# Tuning a nanobody against a gamma-butyrobetaine hydroxylase-like domain

The target is a gamma-butyrobetaine hydroxylase-like N-terminal domain-containing protein from Planctomycetota, possibly just one domain of it: MPTADPTDIFEASPSELGITWKDGHRSVYSLHHLRISCPCATCNDLRGKYGPLVINRDTIRLKGVEPTGRYALQLLWNDGHQTGIYAWEFLREICSCPECAKKGAAKS

The starting binder is a 118-residue nanobody (VHH): QVKLEESGGGLVQAGGSLRLSCAASGSVSIIKSMGWFRQAPGKEREFVADIEISTGTTYYADSVKGRFTIYRDNYKNTVYLQMNSLKPEDTAVYYCNAVNRRTLLAYWGQGTQVTVSS

This is the structural model for those sequences.
């Protein structure tokens, strides 16, 4: 059975993207959080070489989102970056809501 | 649903100018922003310019700053891309896009060819 099935995608606020999931969970992501978490090869390489990405929290915005097949969401950023393909499972994993953050802290 | 129709593409000599137009129809009240991407054969689609419809705030790729200007008509569902000082490197299919204000989903036009000859 799928465990990370989105039912809706929405702008939760000017600086936040929201996703509702089939199991009833609701995730809200700051755009900064999404941008610094970008899973593309370039961003992974930069993190490996220089540590956490440095992205301006106040100016980063989305130019749009685009489903990629049935498994992922491509994010189009106002800094021109568009190589990030965010799998639904990855988006669920990086949910930073208080409930998910508490679960992640308990596991570590 | 939003439909986007591009026009204004064509063949132009290097150093020349073109103006692209993109007209939105359908549920246009849902549009947050409109803009342009381009794709040359064998290359990835790249961002060119964007304008937020309500505020008029504009964004440009570094490669086109100072040469291209995006603007909207007054209270209309049409955006324009004025392209000046065109270079052969600007040759591509130019796609209009619009972004849904609730979902941020992108809508795409069919594309218009711009060819810059030396």
């Amino acid at each position: 059975m799928p465990t990370a099935d989105p039912t809706d995608i929405f702008e939760a606020s000017p600086s936040e993207l929201g996703i509702t999931w089939k199991d009833g969970h609701r995730s809200v992501y700051s755009l900064h959080h999404l941008r610094i978490s970008c899973p593309c090869a370039t961003c992974n390489d930069l993190r490996g070489k220089y540590g956490p990405l440095v992205i301006n929290r106040d100016t980063i915005r989305l130019k749009g989102v685009e489903p990629t097949g049935r498994y992922a969401l491509q994010l189009l950023w106002n800094d021109g970056h568009q190589t990030g393909i965010y799998a639904w499972e990855f988006l669920r994993e990086i949910c930073s809501c208080p409930e998910c953050a508490k679960k992640g802290a308990a596991k570590s | 649903q939003v439909k986007l129709e591009e026009s204004g593409g064509g063949l132009v000599q290097a150093g020349g100018s073109l103006r692209l137009s993109c007209a939105a129809s359908g549920s246009v009240s849902i549009i947050k922003s409109m803009g342009w991407f381009r794709q040359a054969p064998g290359k990835e689609r790249e961002f060119v310019a964007d304008i937020e419809i309500s505020t008029g705030t504009t964004y440009y790729a570094d490669s086109v700053k100072g040469r291209f200007t995006i603007y909207r008509d007054n209270y209309k569902n049409t955006v324009y891309l004025q392209m000046n000082s065109l270079k052969p490197e600007d040759t591509a299919v130019y796609y209009c896009n619009a972004v849904n204000r609730r979902t941020l989903l992108a809508y795409w036009g069919q594309g218009t060819q711009v060819t810059v000859s030396s």

The site lies mostly on target strands, around Asp8 to Glu11, Lys63 to Pro67 and Leu76, with loop residues Leu62 and Gln82 alongside. It offers charged side chains, nonpolar surface and backbone available for hydrogen bonding. The nanobody covers it with CDR3, helped by CDR1, CDR2 and the framework. Numbering runs sequentially along each chain, without an antibody scheme.

All structures and binding outcomes here are computed predictions, with nothing measured. Each mutant is built on the best design so far and compared with it.

## 1. Asp50→Glu, Arg102→Ser, Leu104→Thr

In CDR2, Asp50 forms a salt bridge with target Lys63. In CDR3, Arg102 pairs with target Asp8, while Leu104 rests against target Glu11, Leu62 and Val65.

With these replacements, the binder's predicted hold loosens, and the starting design stays. The mutant has no reliable binding pose. Serine gives up a charge and threonine some nonpolar surface, but their effects can't be separated.

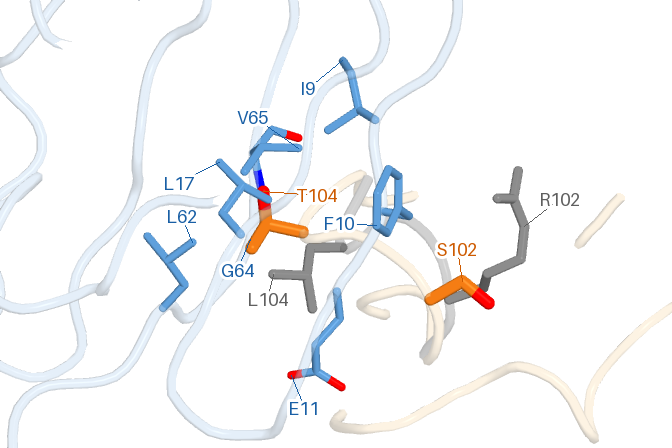
Leu104→Thr and Arg102→Ser overlaid on the earlier pose, with old side chains gray, new ones orange, and target residues, including Glu11, Leu62 and Val65, blue. These views use one predicted model apiece and draw its polar contacts as dashes; the text follows the consensus of the predictions, so the two can differ.

## 2. Arg102→Lys, Thr103→Gly, Leu105→Tyr

Besides reaching target Asp8, Arg102 makes a backbone hydrogen bond to target Glu11. Its CDR3 neighbor Thr103 touches target Ile9, and Leu105 meets target Val65 and Pro67.

This mutant underperforms the starting design in modelled binding. Its placement is uncertain, so contacts can't say why, though glycine may make the loop too flexible.

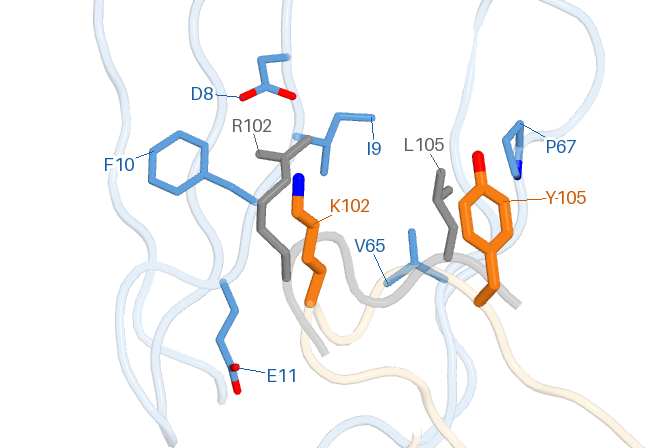
Arg102→Lys and Leu105→Tyr with target Asp8, Glu11, Val65 and Pro67.

## 3. Arg102→Val, Leu105→Val, Ala106→Asp

These CDR3 positions supply the salt bridge to target Asp8, packing against target Pro67 and, through Ala106, a backbone hydrogen bond to target Val65.

Predicted affinity goes down, so the starting design remains. No dependable pose emerges. Valine can't replace arginine's charge, and an aspartate beside paired backbones could be costly to bury.

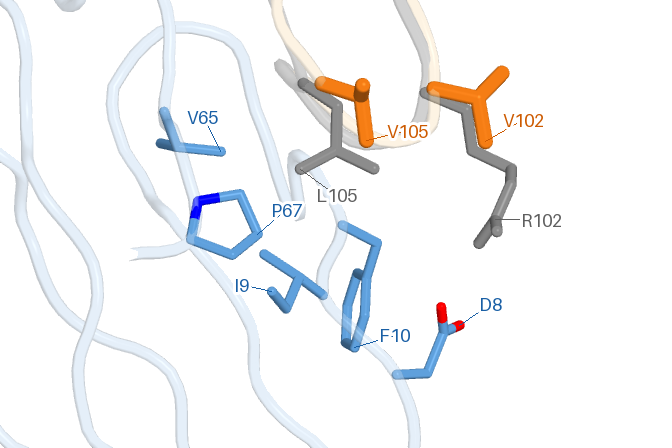
Arg102→Val and Leu105→Val overlaid on the earlier pose, near target Asp8, Val65 and Pro67.

## 4. Ser33→Thr, Thr57→Asn, Asn100→Asp

Ser33 in CDR1 only grazes target Lys63. Neither Thr57 in CDR2 nor Asn100 in CDR3 has a consistent partner on the target.

The predicted hold tightens greatly, and all three replacements are carried forward in the new best design so far. None of the new residues touches the target steadily, and binder Val99 even loses its contact with target Lys63, so the contacts don't explain the gain. The loops may be better supported in their bound shape, but no single replacement can take the credit.

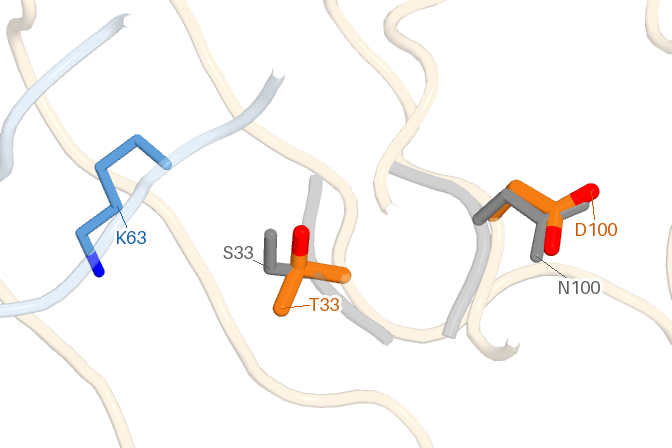
Ser33→Thr and Asn100→Asp with target Lys63.

## 5. Asp50→Gln

Asp50 in CDR2 lies against target Lys63 and pairs with its positive charge.

In predicted binding, this mutant falls far short of the best design so far. Gln50 still touches the lysine and hydrogen-bonds to it, but the salt bridge is gone. Because contact survives, the likely loss is the charge itself: a neutral amide attracts lysine much less than a carboxylate does.

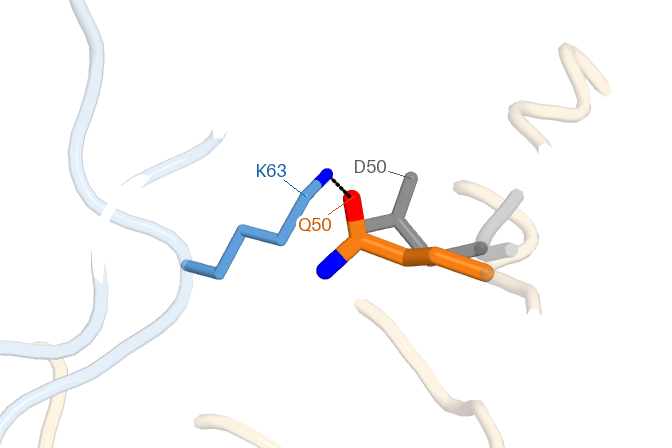
Asp50→Gln beside target Lys63.

## 6. Tyr59→Trp, Leu104→Met, Ala106→Asn

Tyr59 in CDR2 leans on target Lys63. In CDR3, Leu104 and Ala106 both hydrogen-bond to the backbone of target Val65, and the leucine adds side-chain packing.

Expected affinity drops sharply, and the mutant is set aside. It can't be placed with confidence. Each new side chain is longer or bulkier, so crowding is plausible, though where is unclear.

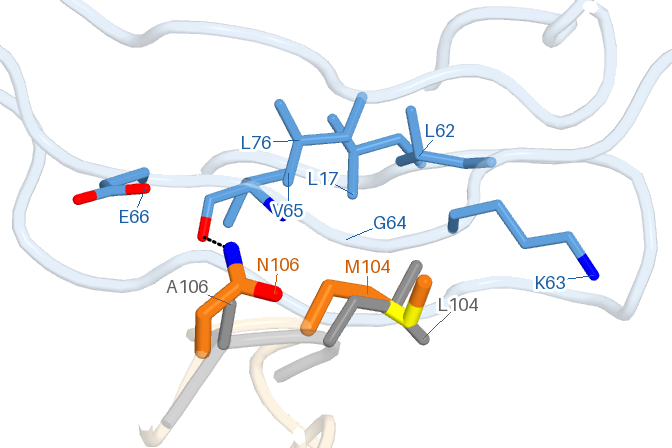
Leu104→Met and Ala106→Asn with target Leu62, Val65, Glu66 and Leu76.

## 7. Arg102→Lys

Arg102 in CDR3 engages target Asp8 through its side chain and target Glu11 through its backbone.

With lysine here, the modelled hold loosens greatly, so arginine stays. Lys102 keeps the backbone bond but loses the salt bridge. Positive charge alone appears insufficient, probably because arginine's longer reach and flat guanidinium group suit this carboxylate better.

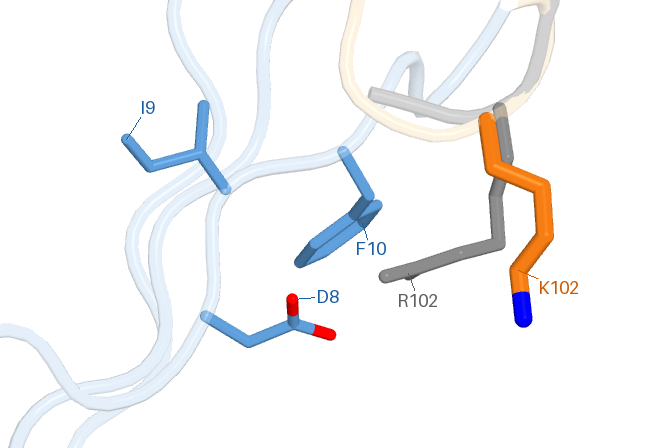
Arg102→Lys near target Asp8, Ile9 and Phe10.

## 8. Thr33→Asp, Thr103→Ser, Ala106→Pro

Thr33 in CDR1 has no lasting target contact. In CDR3, Thr103 now just brushes target Ile9, Phe10 and Val65, while Ala106 bonds to that valine's backbone.

Computed binding is far weaker than in the best design so far, and no trustworthy pose appears. Proline is a reasonable suspect, since it lacks a backbone NH and restricts loop shape, but it isn't tested alone.

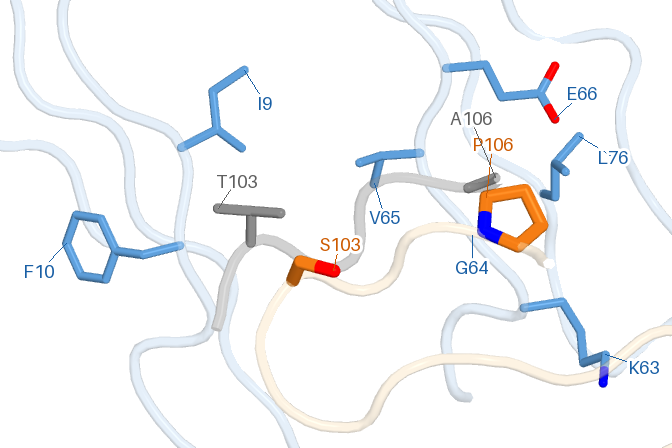
Ala106→Pro and Thr103→Ser with target Ile9, Phe10, Val65 and Leu76.

## 9. Leu105→Trp

Leu105 in CDR3 makes a nonpolar contact with target Pro67.

Predicted affinity declines, and leucine is retained. Trp105 still sits against that proline and gains no new partner. Aromatic rings often stack well on proline, so the contacts leave the loss unexplained, though the larger ring may fit awkwardly.

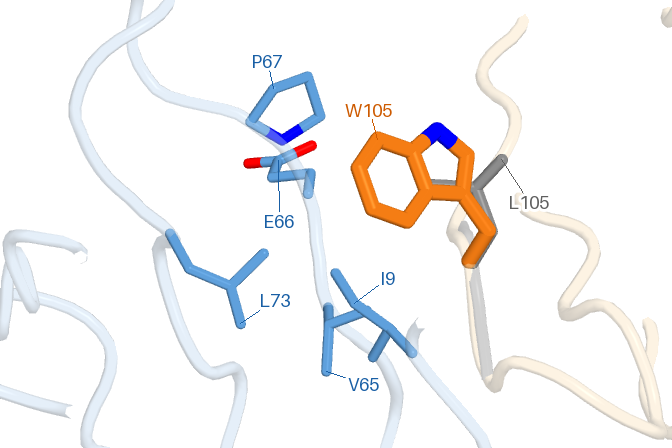
Leu105→Trp with target Ile9, Val65, Pro67 and Leu73.

## 10. Tyr59→Asn

Tyr59 in CDR2 lies against target Lys63, the lysine that binder Asp50 pairs with.

With asparagine, the predicted hold tightens, and this becomes the best design so far. Asn59 makes only glancing contact with the lysine, so added packing isn't the reason. A smaller polar residue might leave the lysine more freedom to settle against Asp50, but that is a guess.

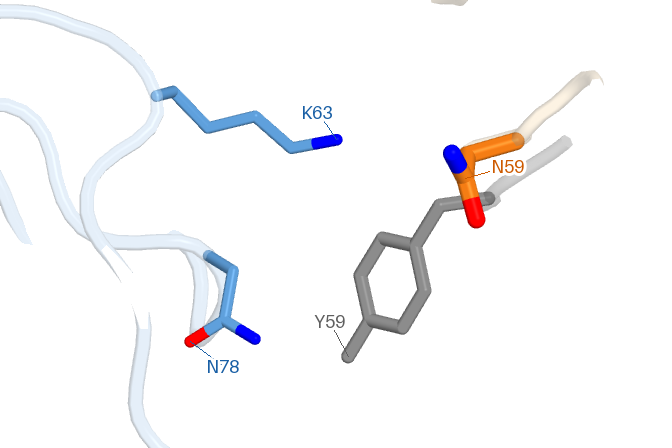
Tyr59→Asn near target Lys63 and Asn78.

## 11. Arg102→Asn

Arg102 still links CDR3 to target Asp8 and the backbone of target Glu11.

This mutant trails the best design so far by a wide margin in predicted binding. Its pose is unresolved. Asparagine is short and neutral, so the result fits the inference from lysine that this position needs to bridge to target Asp8.

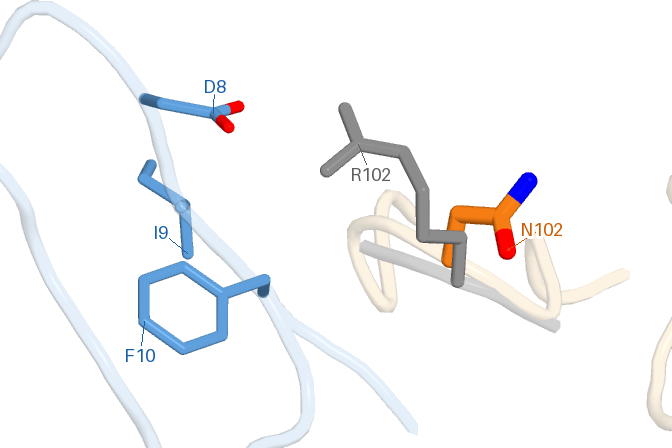
Arg102→Asn with target Asp8, Ile9 and Phe10.

## 12. Val99→Pro

Val99, early in CDR3, rests on target Gly64, whose lack of a side chain allows a close approach.

Expected affinity falls steeply, so valine stays. There is no convincing pose to inspect. Proline is nonpolar and similar in size, which suggests that its backbone constraints are the problem, perhaps redirecting the loop.

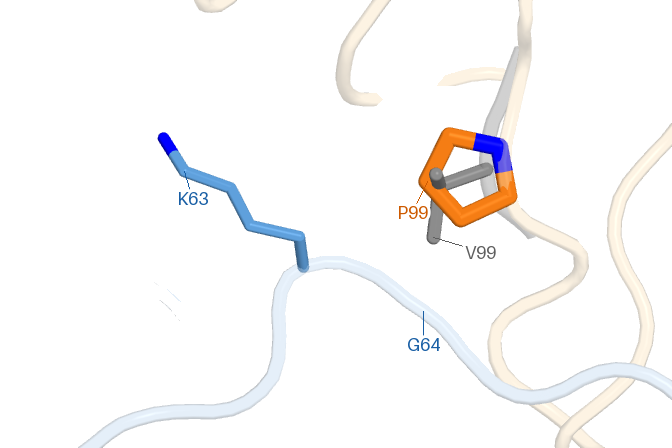
Val99→Pro overlaid on the earlier pose, beside target Lys63 and Gly64.

## 13. Asn59→Thr, Val99→Glu, Ala106→Trp

Asn59 in CDR2 skims target Lys63. In CDR3, Val99 covers target Gly64 and Ala106 pairs with the backbone of target Val65.

The modelled hold becomes much looser, and none of the replacements is kept. With the pose uncertain, a buried charge at 99 and excess bulk at 106 are only possible explanations.

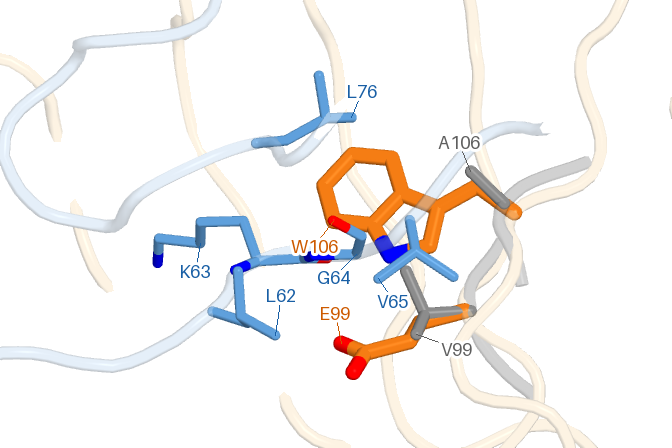
Ala106→Trp and Val99→Glu overlaid on the earlier pose, with target Lys63, Gly64, Val65 and Leu76.

## 14. Val99→Asn, Arg102→Ser, Leu104→Arg

Within CDR3, Val99 touches target Gly64, Arg102 bridges to target Asp8, and Leu104 nestles among target Glu11, Leu62 and Val65.

The mutant heavily underperforms the best design so far in computed binding, and its contacts can't be assigned. An arginine at 104 evidently doesn't make up for the other changes, perhaps because it puts charge on a partly nonpolar patch.

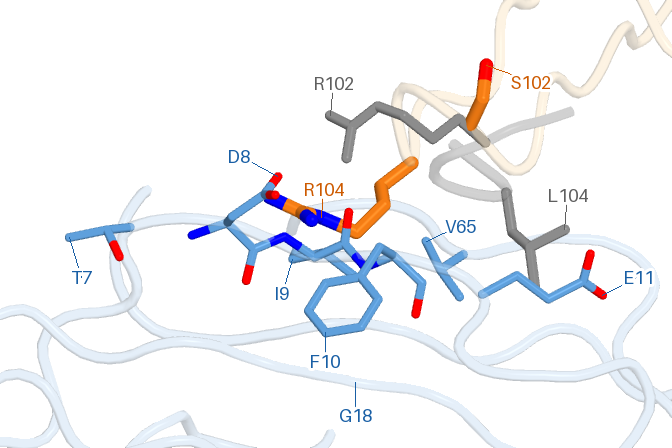
Leu104→Arg and Arg102→Ser overlaid on the earlier pose, with target Asp8, Ile9, Glu11 and Val65.

## 15. Lys32→Gln

Lys32 in CDR1 forms a salt bridge with target Glu11.

Predicted affinity goes down, and lysine stays. Gln32 hardly reaches the glutamate. As at binder position 50, a neutral amide seems a poor substitute for a charge, although the penalty here is smaller.

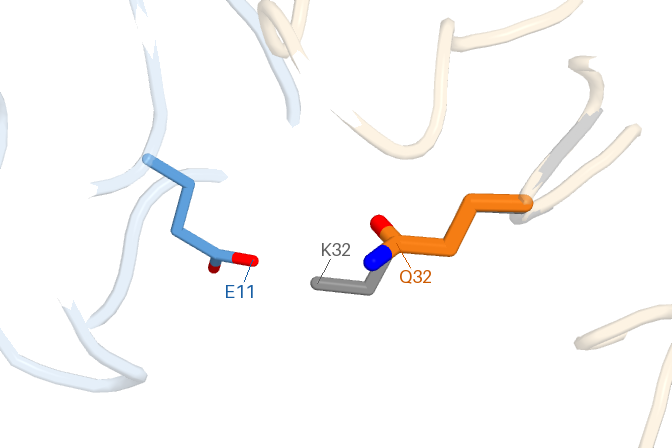
Lys32→Gln beside target Glu11.

## 16. Leu104→Tyr

Leu104 in CDR3 fits against target Glu11, Leu62 and Val65 while hydrogen-bonding to the valine's backbone.

With tyrosine, the predicted hold loosens greatly, so leucine is kept. No well-defined pose results. The rigid, hydroxyl-tipped ring probably suits this patch poorly. The mutants carrying threonine, methionine or arginine here are also consistent with a preference for leucine, though they include other changes.

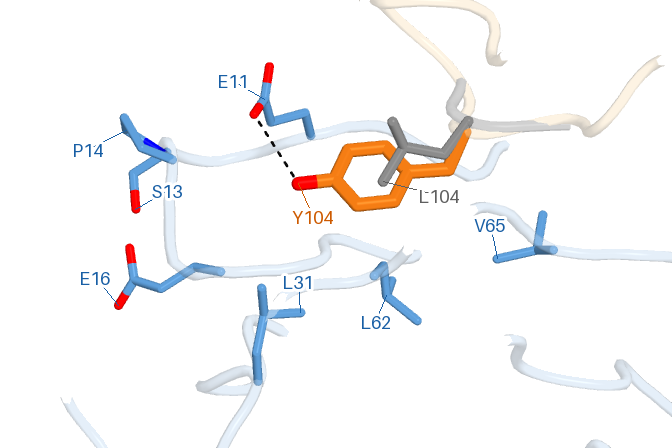
Leu104→Tyr with target Glu11, Pro14, Leu62 and Val65.

## What this target wants from a binder

The best design overall is mutant 10: QVKLEESGGGLVQAGGSLRLSCAASGSVSIIKTMGWFRQAPGKEREFVADIEISTGNTNYADSVKGRFTIYRDNYKNTVYLQMNSLKPEDTAVYYCNAVDRRTLLAYWGQGTQVTVSS

It carries Ser33→Thr, Thr57→Asn, Tyr59→Asn and Asn100→Asp. Its predicted binding is far better than the starting design's, though the modelled interface is only moderately confident.

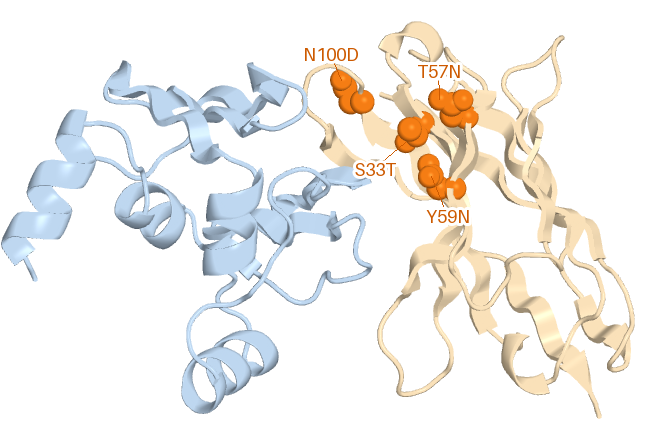
The final complex, with the target pale blue, the binder pale orange and side chains that differ from the start as orange spheres.

The predictions favor matched charges: binder Asp50 against target Lys63, binder Arg102 against target Asp8, and binder Lys32 against target Glu11. The first two are especially sensitive, and even lysine falls well short at 102.

They also favor a CDR3 that pairs with the backbone of target Glu11 and Val65 and presents modest aliphatic side chains: Val99, Leu104 and Leu105. Binder Ala106 probably should stay small, although it is only replaced in combinations. In the framework, Arg45 engages target Glu66 and Gln82, Phe47 meets target Lys63, and Trp108 contacts target Glu66 and Leu76, but their importance is untested.

The predicted gains come from small polar or acidic residues around this core, at binder position 59 and jointly at 33, 57 and 100. The models argue for exploring that periphery while avoiding neutralized salt bridges, proline in CDR3's contact positions, and large aromatic rings at 104 or 105.